The target was a PB1 domain-containing protein from Noctuidae: MPTQLVNQDNHQNDVRVKTVYNGDVMITYINHNINFEEFTQEMVAICRFMPDQVFTMKWVDEEGDPCTISTQLELDEALRLYEINRDSELTVHGVGTAAPQDGAANFHPN

The starting binder was an antibody Fv, numbered sequentially along each chain: VH: QVQLVQSGAEVKKPGSSVKVSCKASGYTFGVYPINWVRQAPGQGLEWMGRVFIENGITDYAEKFKKRVTITADKSTSTAYMELSSLRSEDTAVYYCARLGLFSGGGSYWGQGTLVTVSS VL: EIVLTQSPDFQSVTPKEKVTITCSANSAVLVMYWYQQKPDQSPKLWVHGTSKLASGVPSRFSGSGSGTDFTLTINSLEAEDAATYYCHHLNGVSSTFGGGTKVEIK

Here is the predicted structure of the unmutated complex.
Amino acid sequence: MPTQLVNQDNHQNDVRVKTVYNGDVMITYINHNINFEEFTQEMVAICRFMPDQVFTMKWVDEEGDPCTISTQLELDEALRLYEINRDSELTVHGVGTAAPQDGAANFHPN
Amino acid sequence: QVQLVQSGAEVKKPGSSVKVSCKASGYTFGVYPINWVRQAPGQGLEWMGRVFIENGITDYAEKFKKRVTITADKSTSTAYMELSSLRSEDTAVYYCARLGLFSGGGSYWGQGTLVTVSS
Amino acid sequence: EIVLTQSPDFQSVTPKEKVTITCSANSAVLVMYWYQQKPDQSPKLWVHGTSKLASGVPSRFSGSGSGTDFTLTINSLEAEDAATYYCHHLNGVSSTFGGGTKVEIK
């Protein structure tokens, strides 16, 4: 049973984001008007991705389906549904891959 | 209201160390990293480093990496910056701040701490 | 390491005229932040997410840019806009500021 949590530490108009990455759970707050580039850069900082690390971001909708956040439109949809459903938090999963390796030693399957 | 309140001004001799405190209130201290930024008289802003509160991980600017230590105490909601082997060039105002991370469009800087290094 | 180069270092501008401040990064960045600082004050976040005005910032300010080149614009300078402006970028390992642009009323 989801509980509507009112965050009392001066973030009443912000979106509560629960970021799950590499076994860690991190709680932060974002402005509803955040653009995709800012959202991406802030996730890089929180998850501490290396400068050239490839990663994806996904959120889980009401039906349990993972949805990629890879464009402004996808972020806008995630935030719109968060608002309409009166969710207490937006859960985001970061999925990082290994940084590209030097070509001479490149045997990774893709 | 979010506040970052810093310790008072200090006068130091070359070769000594200084430790500046930054007490946070009005938000959940562990959620955002605390950054330290300095500004020498008449000069620009210079990022020194940051600490991620929950796990204690730090990033330091290369210029300061050998002389700066940034820590945090969650029980007192206080971050610290210690700069060792002080020189006259370290005379500056030192700020703690929440920079560019999920700020909700707000601006959260301490009032600044003047550290004067003179013989 | 990202290096941010601001231009110009200094502008003296007649009231109501347009001010343009540029910030160039030595490699592409996703987003730029801008801070305003007046003498003897802490800096204030002015623009975030490249183009979003911080709370309380007048609509005469705008931010734009992508890749390596970013701009802060004041479309009609007011007396209270005299200040130093800094661009700022951060990533998963570091943060950096531009050298600043001082804007004065002529």

Every structure and binding effect here came from computation, and none from measurement.

In the first round, the heavy-chain G26T+V31W+D59L+F102L variant was predicted to bind about as tightly as the starting design. Leu102 only grazed target Tyr29, where phenylalanine had rested against Thr28, Tyr29, Glu42 and Ile46. Leu59 traded a salt bridge with target Arg48 for packing against it. The binder shifted, and new contacts from light-chain Val93 to target Met50 and Pro51 may have offset the losses. The starting design stayed.

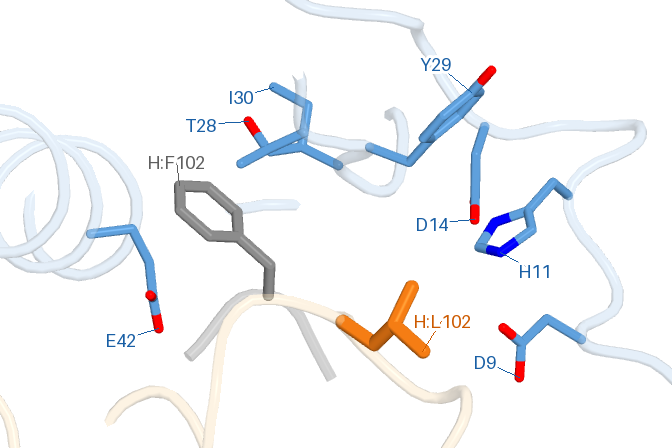
Heavy-chain F102L near target Thr28, Tyr29 and Glu42, with the old side chain gray, the new one orange and the target's residues blue. Each close-up shows one of several predicted models, with close polar atoms joined by dashes; the text goes by what most predictions agree on, which may be fewer bonds.

Following heavy-chain T28R + light-chain V31H+G49T, predicted binding was far weaker, and no reliable pose emerged. Heavy-chain Thr28 had hydrogen-bonded to target Asp9. In the light chain, Val31 had lain against target Glu38 and Gln41, and Gly49 had made a backbone hydrogen bond to Asn35. Larger side chains may have crowded these close approaches.

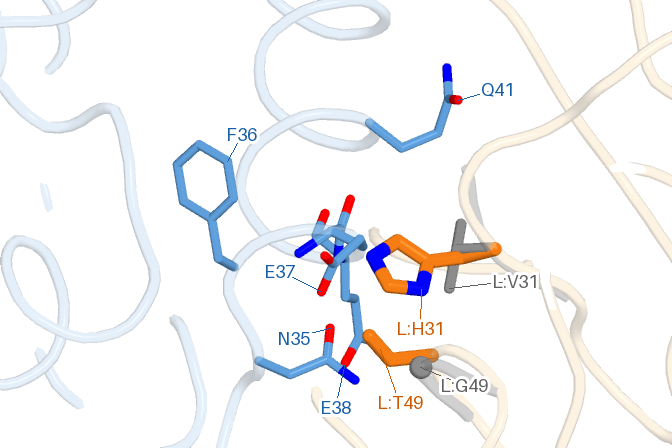
Light-chain V31H+G49T, laid onto the earlier pose, near target Asn35, Glu38 and Gln41.

Setting heavy-chain D59S+F102Y + light-chain L30I+V31I against the starting design, the predicted advantage went to the starting design by a wide margin. Ser59 gave up the charge that paired with target Arg48, and the light-chain isoleucines reshaped side chains that had touched target Glu38, Thr40 and Gln41. Without a trustworthy pose, the cause remained open.

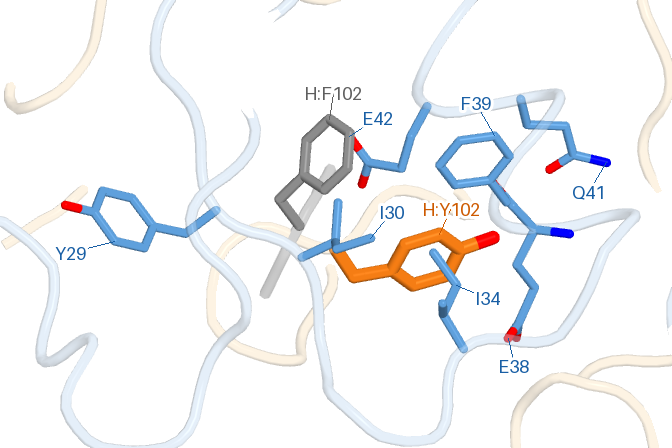
Heavy-chain F102Y near target Tyr29, Ile30 and Glu42.

With heavy-chain G30N+Y32N + light-chain L90F, the binder was expected to bind more strongly. Light-chain Phe90 kept leucine's backbone hydrogen bond to target Gln41 and added packing against Gln41, Glu42 and Ala45, plausibly because a flat ring covers more of that helix. Heavy-chain Asn32 lost tyrosine's contacts with target His11 and Tyr29, but the pose moved, bringing heavy-chain Val31 onto target Met26 and Ile46. All three mutations were carried forward.

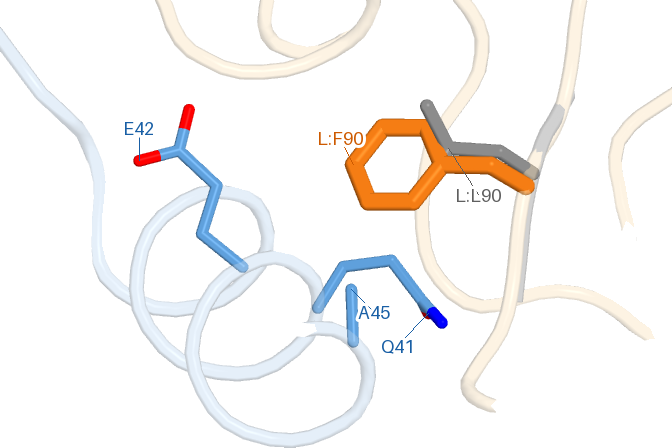
Light-chain L90F beside target Gln41, Glu42 and Ala45.

The heavy-chain R50G+F102L + light-chain Y33E variant was predicted to bind far less tightly than the best design so far. Removing heavy-chain Arg50 relieved a like-charge encounter with target Arg48, but Leu102 lost a backbone hydrogen bond to target Glu42. Light-chain Tyr33 had packed against and hydrogen-bonded to target Glu38. Glutamate did neither, and was probably unwelcome beside another acid.

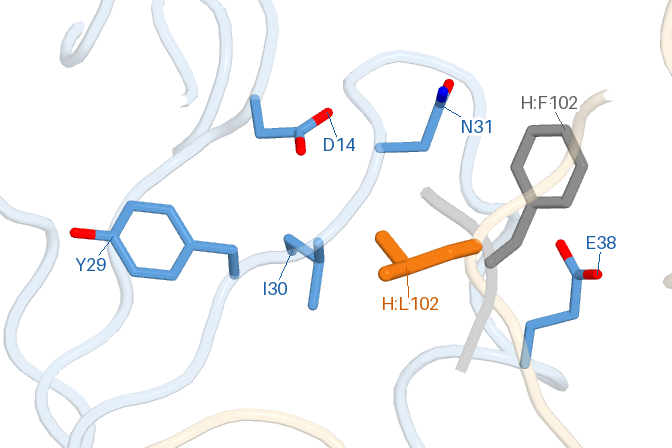
Heavy-chain F102L near target Tyr29, Ile30 and Asn31.

After heavy-chain P33L+G104S + light-chain K52N+G92A, modelled binding was stronger. Light-chain Gly92 had only brushed the target, whereas alanine packed against target Arg48 and made a backbone hydrogen bond to it. That may have outweighed light-chain Asn52 losing lysine's hydrogen bond to the backbone of target Asn33. The two new heavy-chain residues made little or no contact. All four mutations were kept.

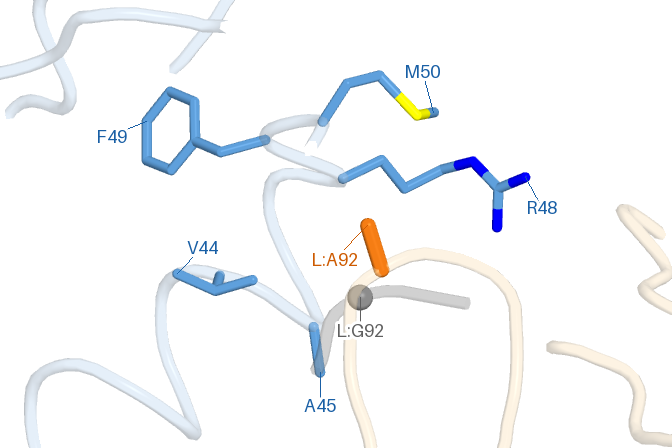
Light-chain G92A near target Ala45, Arg48 and Phe49.

Between heavy-chain F29Y+L101S + light-chain L30F+G49I and the best design so far, the prediction heavily favored the latter. The variant had no dependable pose. Heavy-chain Leu101 had made a backbone hydrogen bond to target Glu42, while light-chain Leu30 and Gly49 had met target Thr40 and Asn35. Extra bulk at those light-chain positions may have held the binder off the helix.

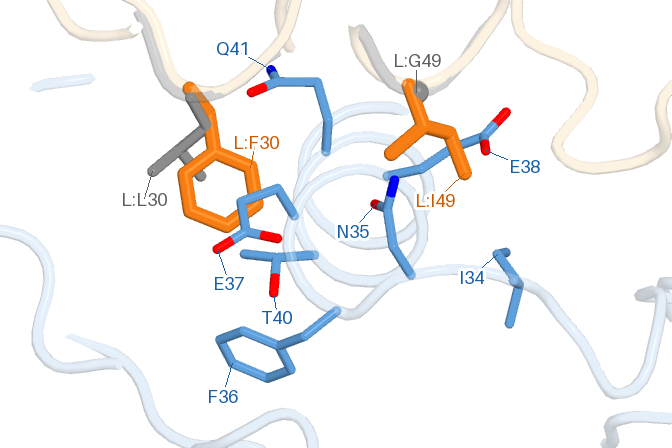
Light-chain L30F+G49I, laid onto the earlier pose, near target Asn35, Glu37 and Thr40.

Given heavy-chain V31I+F102L + light-chain F90T, the binder was expected to bind less strongly. Light-chain Thr90 retained the backbone hydrogen bond to target Gln41 but none of the ring's packing, suggesting that the bond alone was insufficient. Heavy-chain Leu102 also lost phenylalanine's contacts with target Thr28 and Glu42. The shifted pose added a salt bridge from heavy-chain Arg98 to target Glu42, apparently too little to compensate.

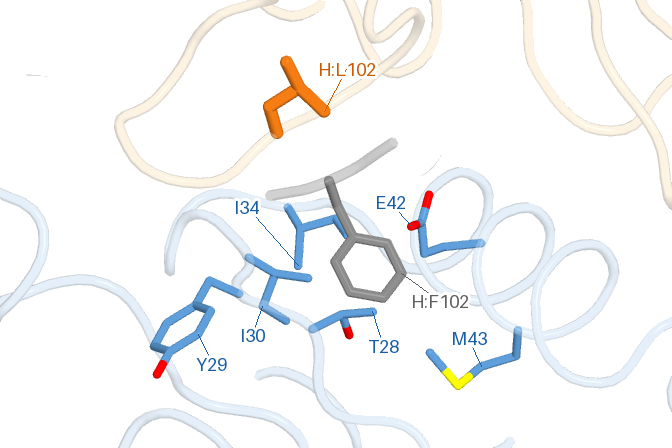
Heavy-chain F102L near target Thr28, Ile30 and Glu42.

The heavy-chain S103Y+S104D + light-chain Y33D+F90M variant bound far less tightly in the model. Heavy-chain Tyr103 and Asp104 reached target Asp14 and His11, respectively, but the backbone pairing of Ser103 with target Tyr29 disappeared. Light-chain Met90 lost the hydrogen bond to target Gln41. Light-chain Asp33 put a negative charge beside target Glu38, likely a repulsion where tyrosine had packed and also hydrogen-bonded to Glu42.

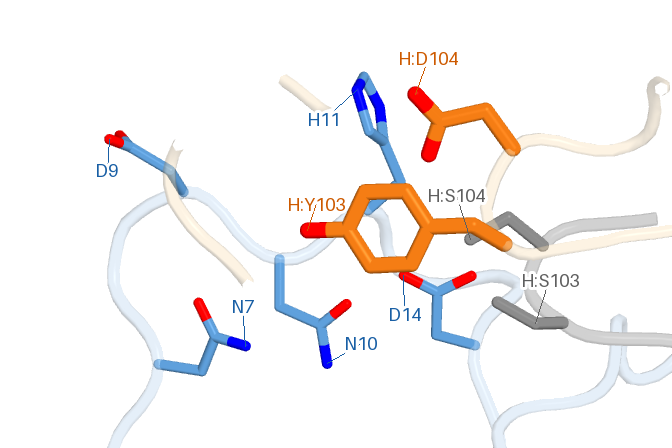
Heavy-chain S103Y+S104D near target His11 and Asp14, with the old binder laid onto the new pose.

Following heavy-chain F102M + light-chain L30F+G49L, computed binding fell sharply, leaving no credible pose. Methionine replaced a ring that had rested on target Thr28 and Glu42. Light-chain Leu30 and Gly49 were again enlarged together, so crowding near target Thr40 and Asn35 was a reasonable suspect.

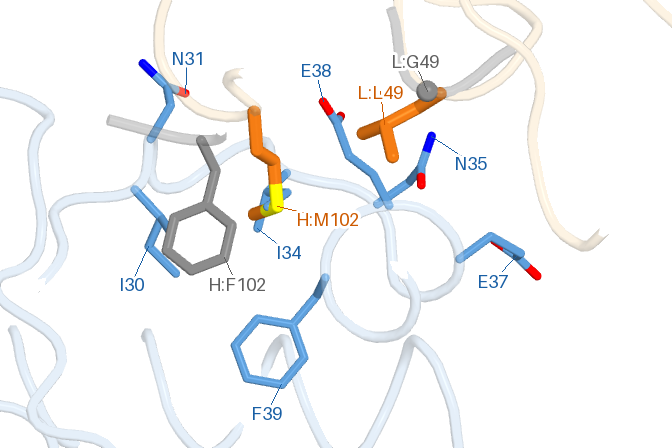
Heavy-chain F102M + light-chain G49L, laid onto the earlier pose, near target Ile30, Asn35 and Glu38.

For heavy-chain N30G+G100V+F102L + light-chain N52K versus the best design so far, the predicted advantage went to the variant. Light-chain Lys52 restored its hydrogen bond to the backbone of target Asn33. Heavy-chain Val100 and Leu102 only skimmed the target, but the binder resettled. Heavy-chain Val31 paired backbone to backbone with target Ile27, and Leu101 reached target Ile46, while backbone bonds to target Tyr29 and Glu42 were lost. The gain may have come from this overall fit, and all four mutations were adopted.

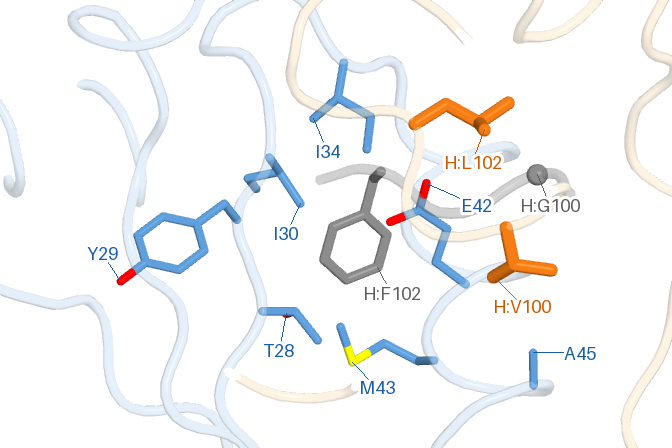
Heavy-chain G100V+F102L near target Thr28, Glu42 and Ala45.

With heavy-chain V31G + light-chain H48A+S55Q+F90Q, the binder was expected to bind far less strongly. Heavy-chain Gly31 lost valine's packing on target Met26 and Thr28 and its backbone bond to Ile27, perhaps because glycine holds a strand-like shape poorly. In the light chain, Ala48 gave up histidine's hydrogen bond and packing with target Glu38, and Gln90 lost the ring's packing on Gln41 and Ala45.

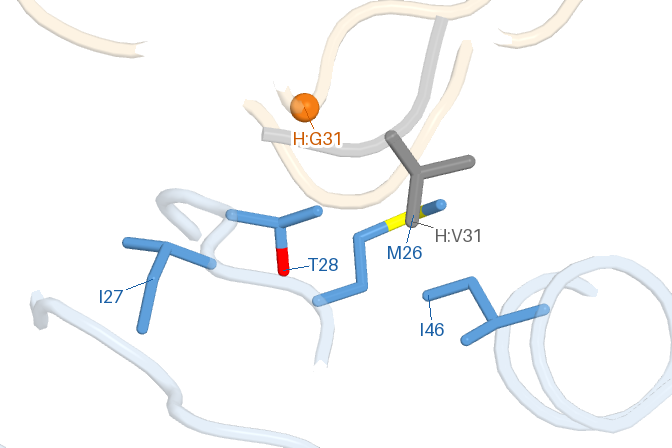
Heavy-chain V31G beside target Met26, Ile27 and Thr28.

The heavy-chain S107D + light-chain F90R+A92G variant was predicted to bind much less tightly. Light-chain Arg90 formed a salt bridge with target Glu42 but surrendered the packing on Gln41 and Ala45, and Gly92 lost alanine's hold on target Arg48. Heavy-chain Asp107 made no lasting contact. A charge pair, costly to strip of water, seemed a poor exchange for that packing.

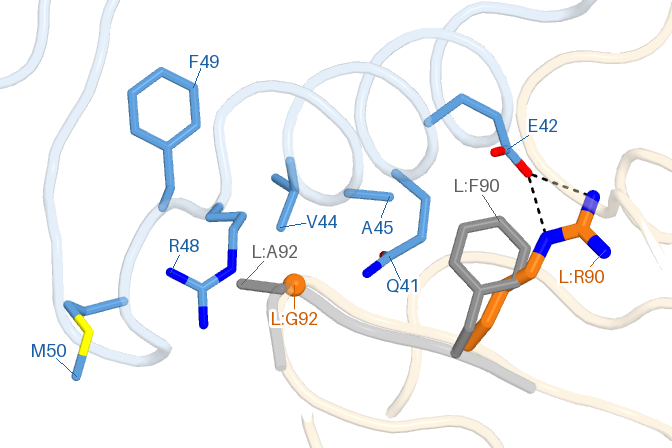
Light-chain F90R+A92G near target Glu42, Ala45 and Arg48.

After heavy-chain F29E+L101F + light-chain N91Y, modelled binding was weaker. Heavy-chain Glu29 gained a salt bridge to target Arg16, Phe101 kept leucine's packing on Thr28 and Ile46, and light-chain Tyr91 reached target Gln41, Val44 and Pro51. However, the pose shifted, and light-chain His89, Ala92 and Val93 lost their packing on target Gln41, Arg48 and Met50. The new contacts may have come at their neighbors' expense.

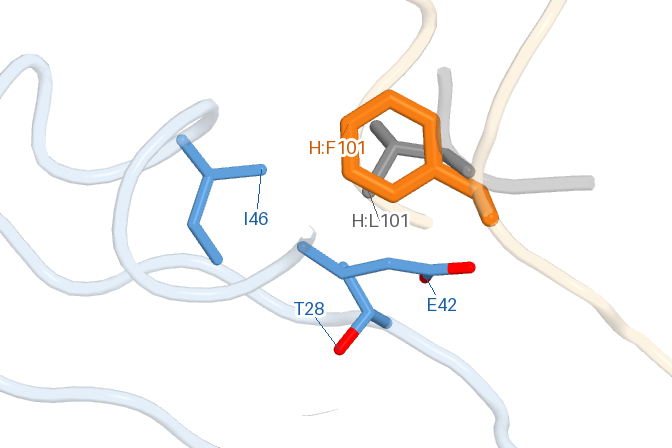
Heavy-chain L101F beside target Thr28, Glu42 and Ile46.

Comparing heavy-chain S104Y + light-chain L30P+V31D+G49S with the best design so far, the prediction went heavily against the variant, which found no convincing pose. Heavy-chain Ser104 had hydrogen-bonded to target Asp14. Light-chain Leu30 and Val31 had both packed against target Glu37, and Val31 against Glu38 too, so aspartate there would probably be repelled.

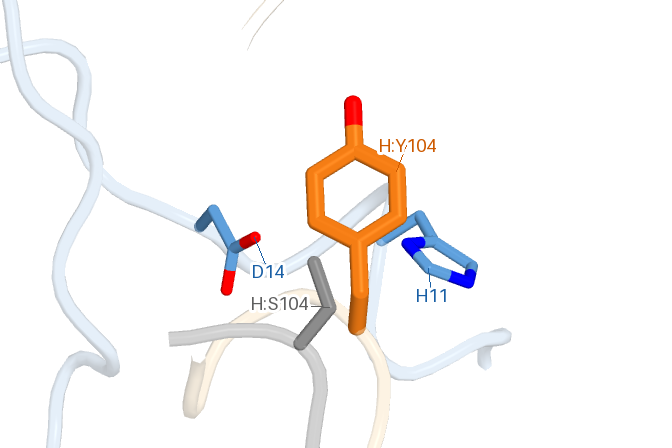
Heavy-chain S104Y, laid onto the earlier pose, near target His11 and Asp14.

Given heavy-chain L99Q + light-chain K52N+F90Y, the binder was expected to bind less strongly. Light-chain Tyr90 preserved phenylalanine's contacts, and heavy-chain Gln99 merely brushed target Ala45. Light-chain Asn52 lost the hydrogen bond to target Asn33, but that mutation had also been part of an earlier gain, so the contacts did not fully explain this result.

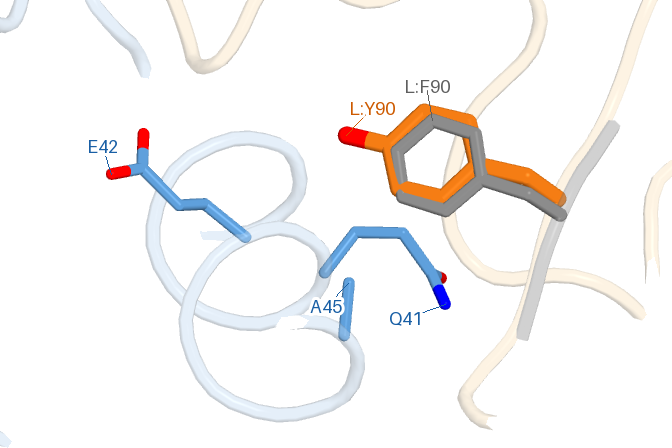
Light-chain F90Y beside target Gln41, Glu42 and Ala45.

The light-chain L30I+V31A+G49F+F90W variant was predicted to bind far less tightly. Trp90 kept phenylalanine's contacts, but Ile30 and Ala31 lost the packing that leucine and valine had made across target Glu37, Glu38 and Thr40. Phe49 lay against target Glu37 and Glu38 instead of hydrogen-bonding to Asn35, possibly wedging the binder out of position.

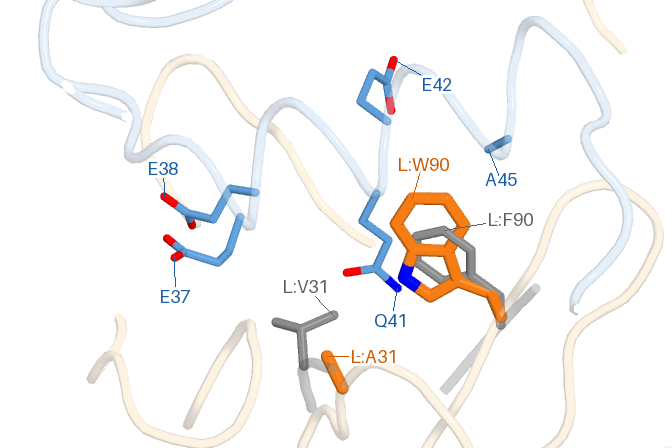
Light-chain V31A+F90W near target Glu38, Gln41 and Ala45.

The best design overall came from round eleven and was predicted to bind far more strongly than the start. It carried heavy-chain Y32N+P33L+G100V+F102L+G104S + light-chain L90F+G92A: VH: QVQLVQSGAEVKKPGSSVKVSCKASGYTFGVNLINWVRQAPGQGLEWMGRVFIENGITDYAEKFKKRVTITADKSTSTAYMELSSLRSEDTAVYYCARLVLLSSGGSYWGQGTLVTVSS VL: EIVLTQSPDFQSVTPKEKVTITCSANSAVLVMYWYQQKPDQSPKLWVHGTSKLASGVPSRFSGSGSGTDFTLTINSLEAEDAATYYCHHFNAVSSTFGGGTKVEIK

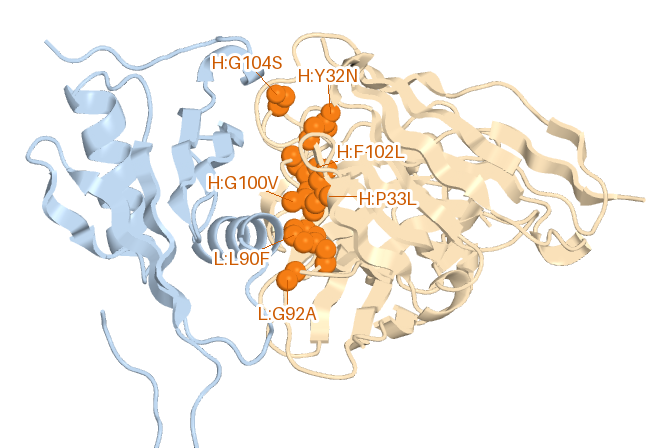
The final complex, with the target pale blue, the binder pale orange and the side chains that differ from the start as orange spheres.

Because mutations always came in groups, no single one could take the credit. Taken together, the predictions favored a light chain fitted closely to the target's helix from Glu37 to Ile46. That meant phenylalanine at light-chain 90 over target Gln41 and Ala45, medium aliphatic side chains at Leu30 and Val31, and Tyr33 and His48 against target Glu38. Beside the helix, they favored light-chain Gly49 and Lys52 for hydrogen bonds to target Asn35 and Asn33, and small hydrophobic Ala92 and Val93 against target Arg48 and Met50.

In the heavy chain, the favored design set Val31 along the target strand from Met26 to Thr28, with hydrophobic Leu101 bridging Thr28 and Ile46. Ser104 hydrogen-bonded to target Asp14, and Asp59 paired with Arg48. Position 102 did not need a ring.

The predictions disfavored variants that placed acids near target Glu37 and Glu38, put any tested side chain on light-chain Gly49, reshaped light-chain Leu30 or Val31, or traded the packing of light-chain Phe90 for a polar or charged group.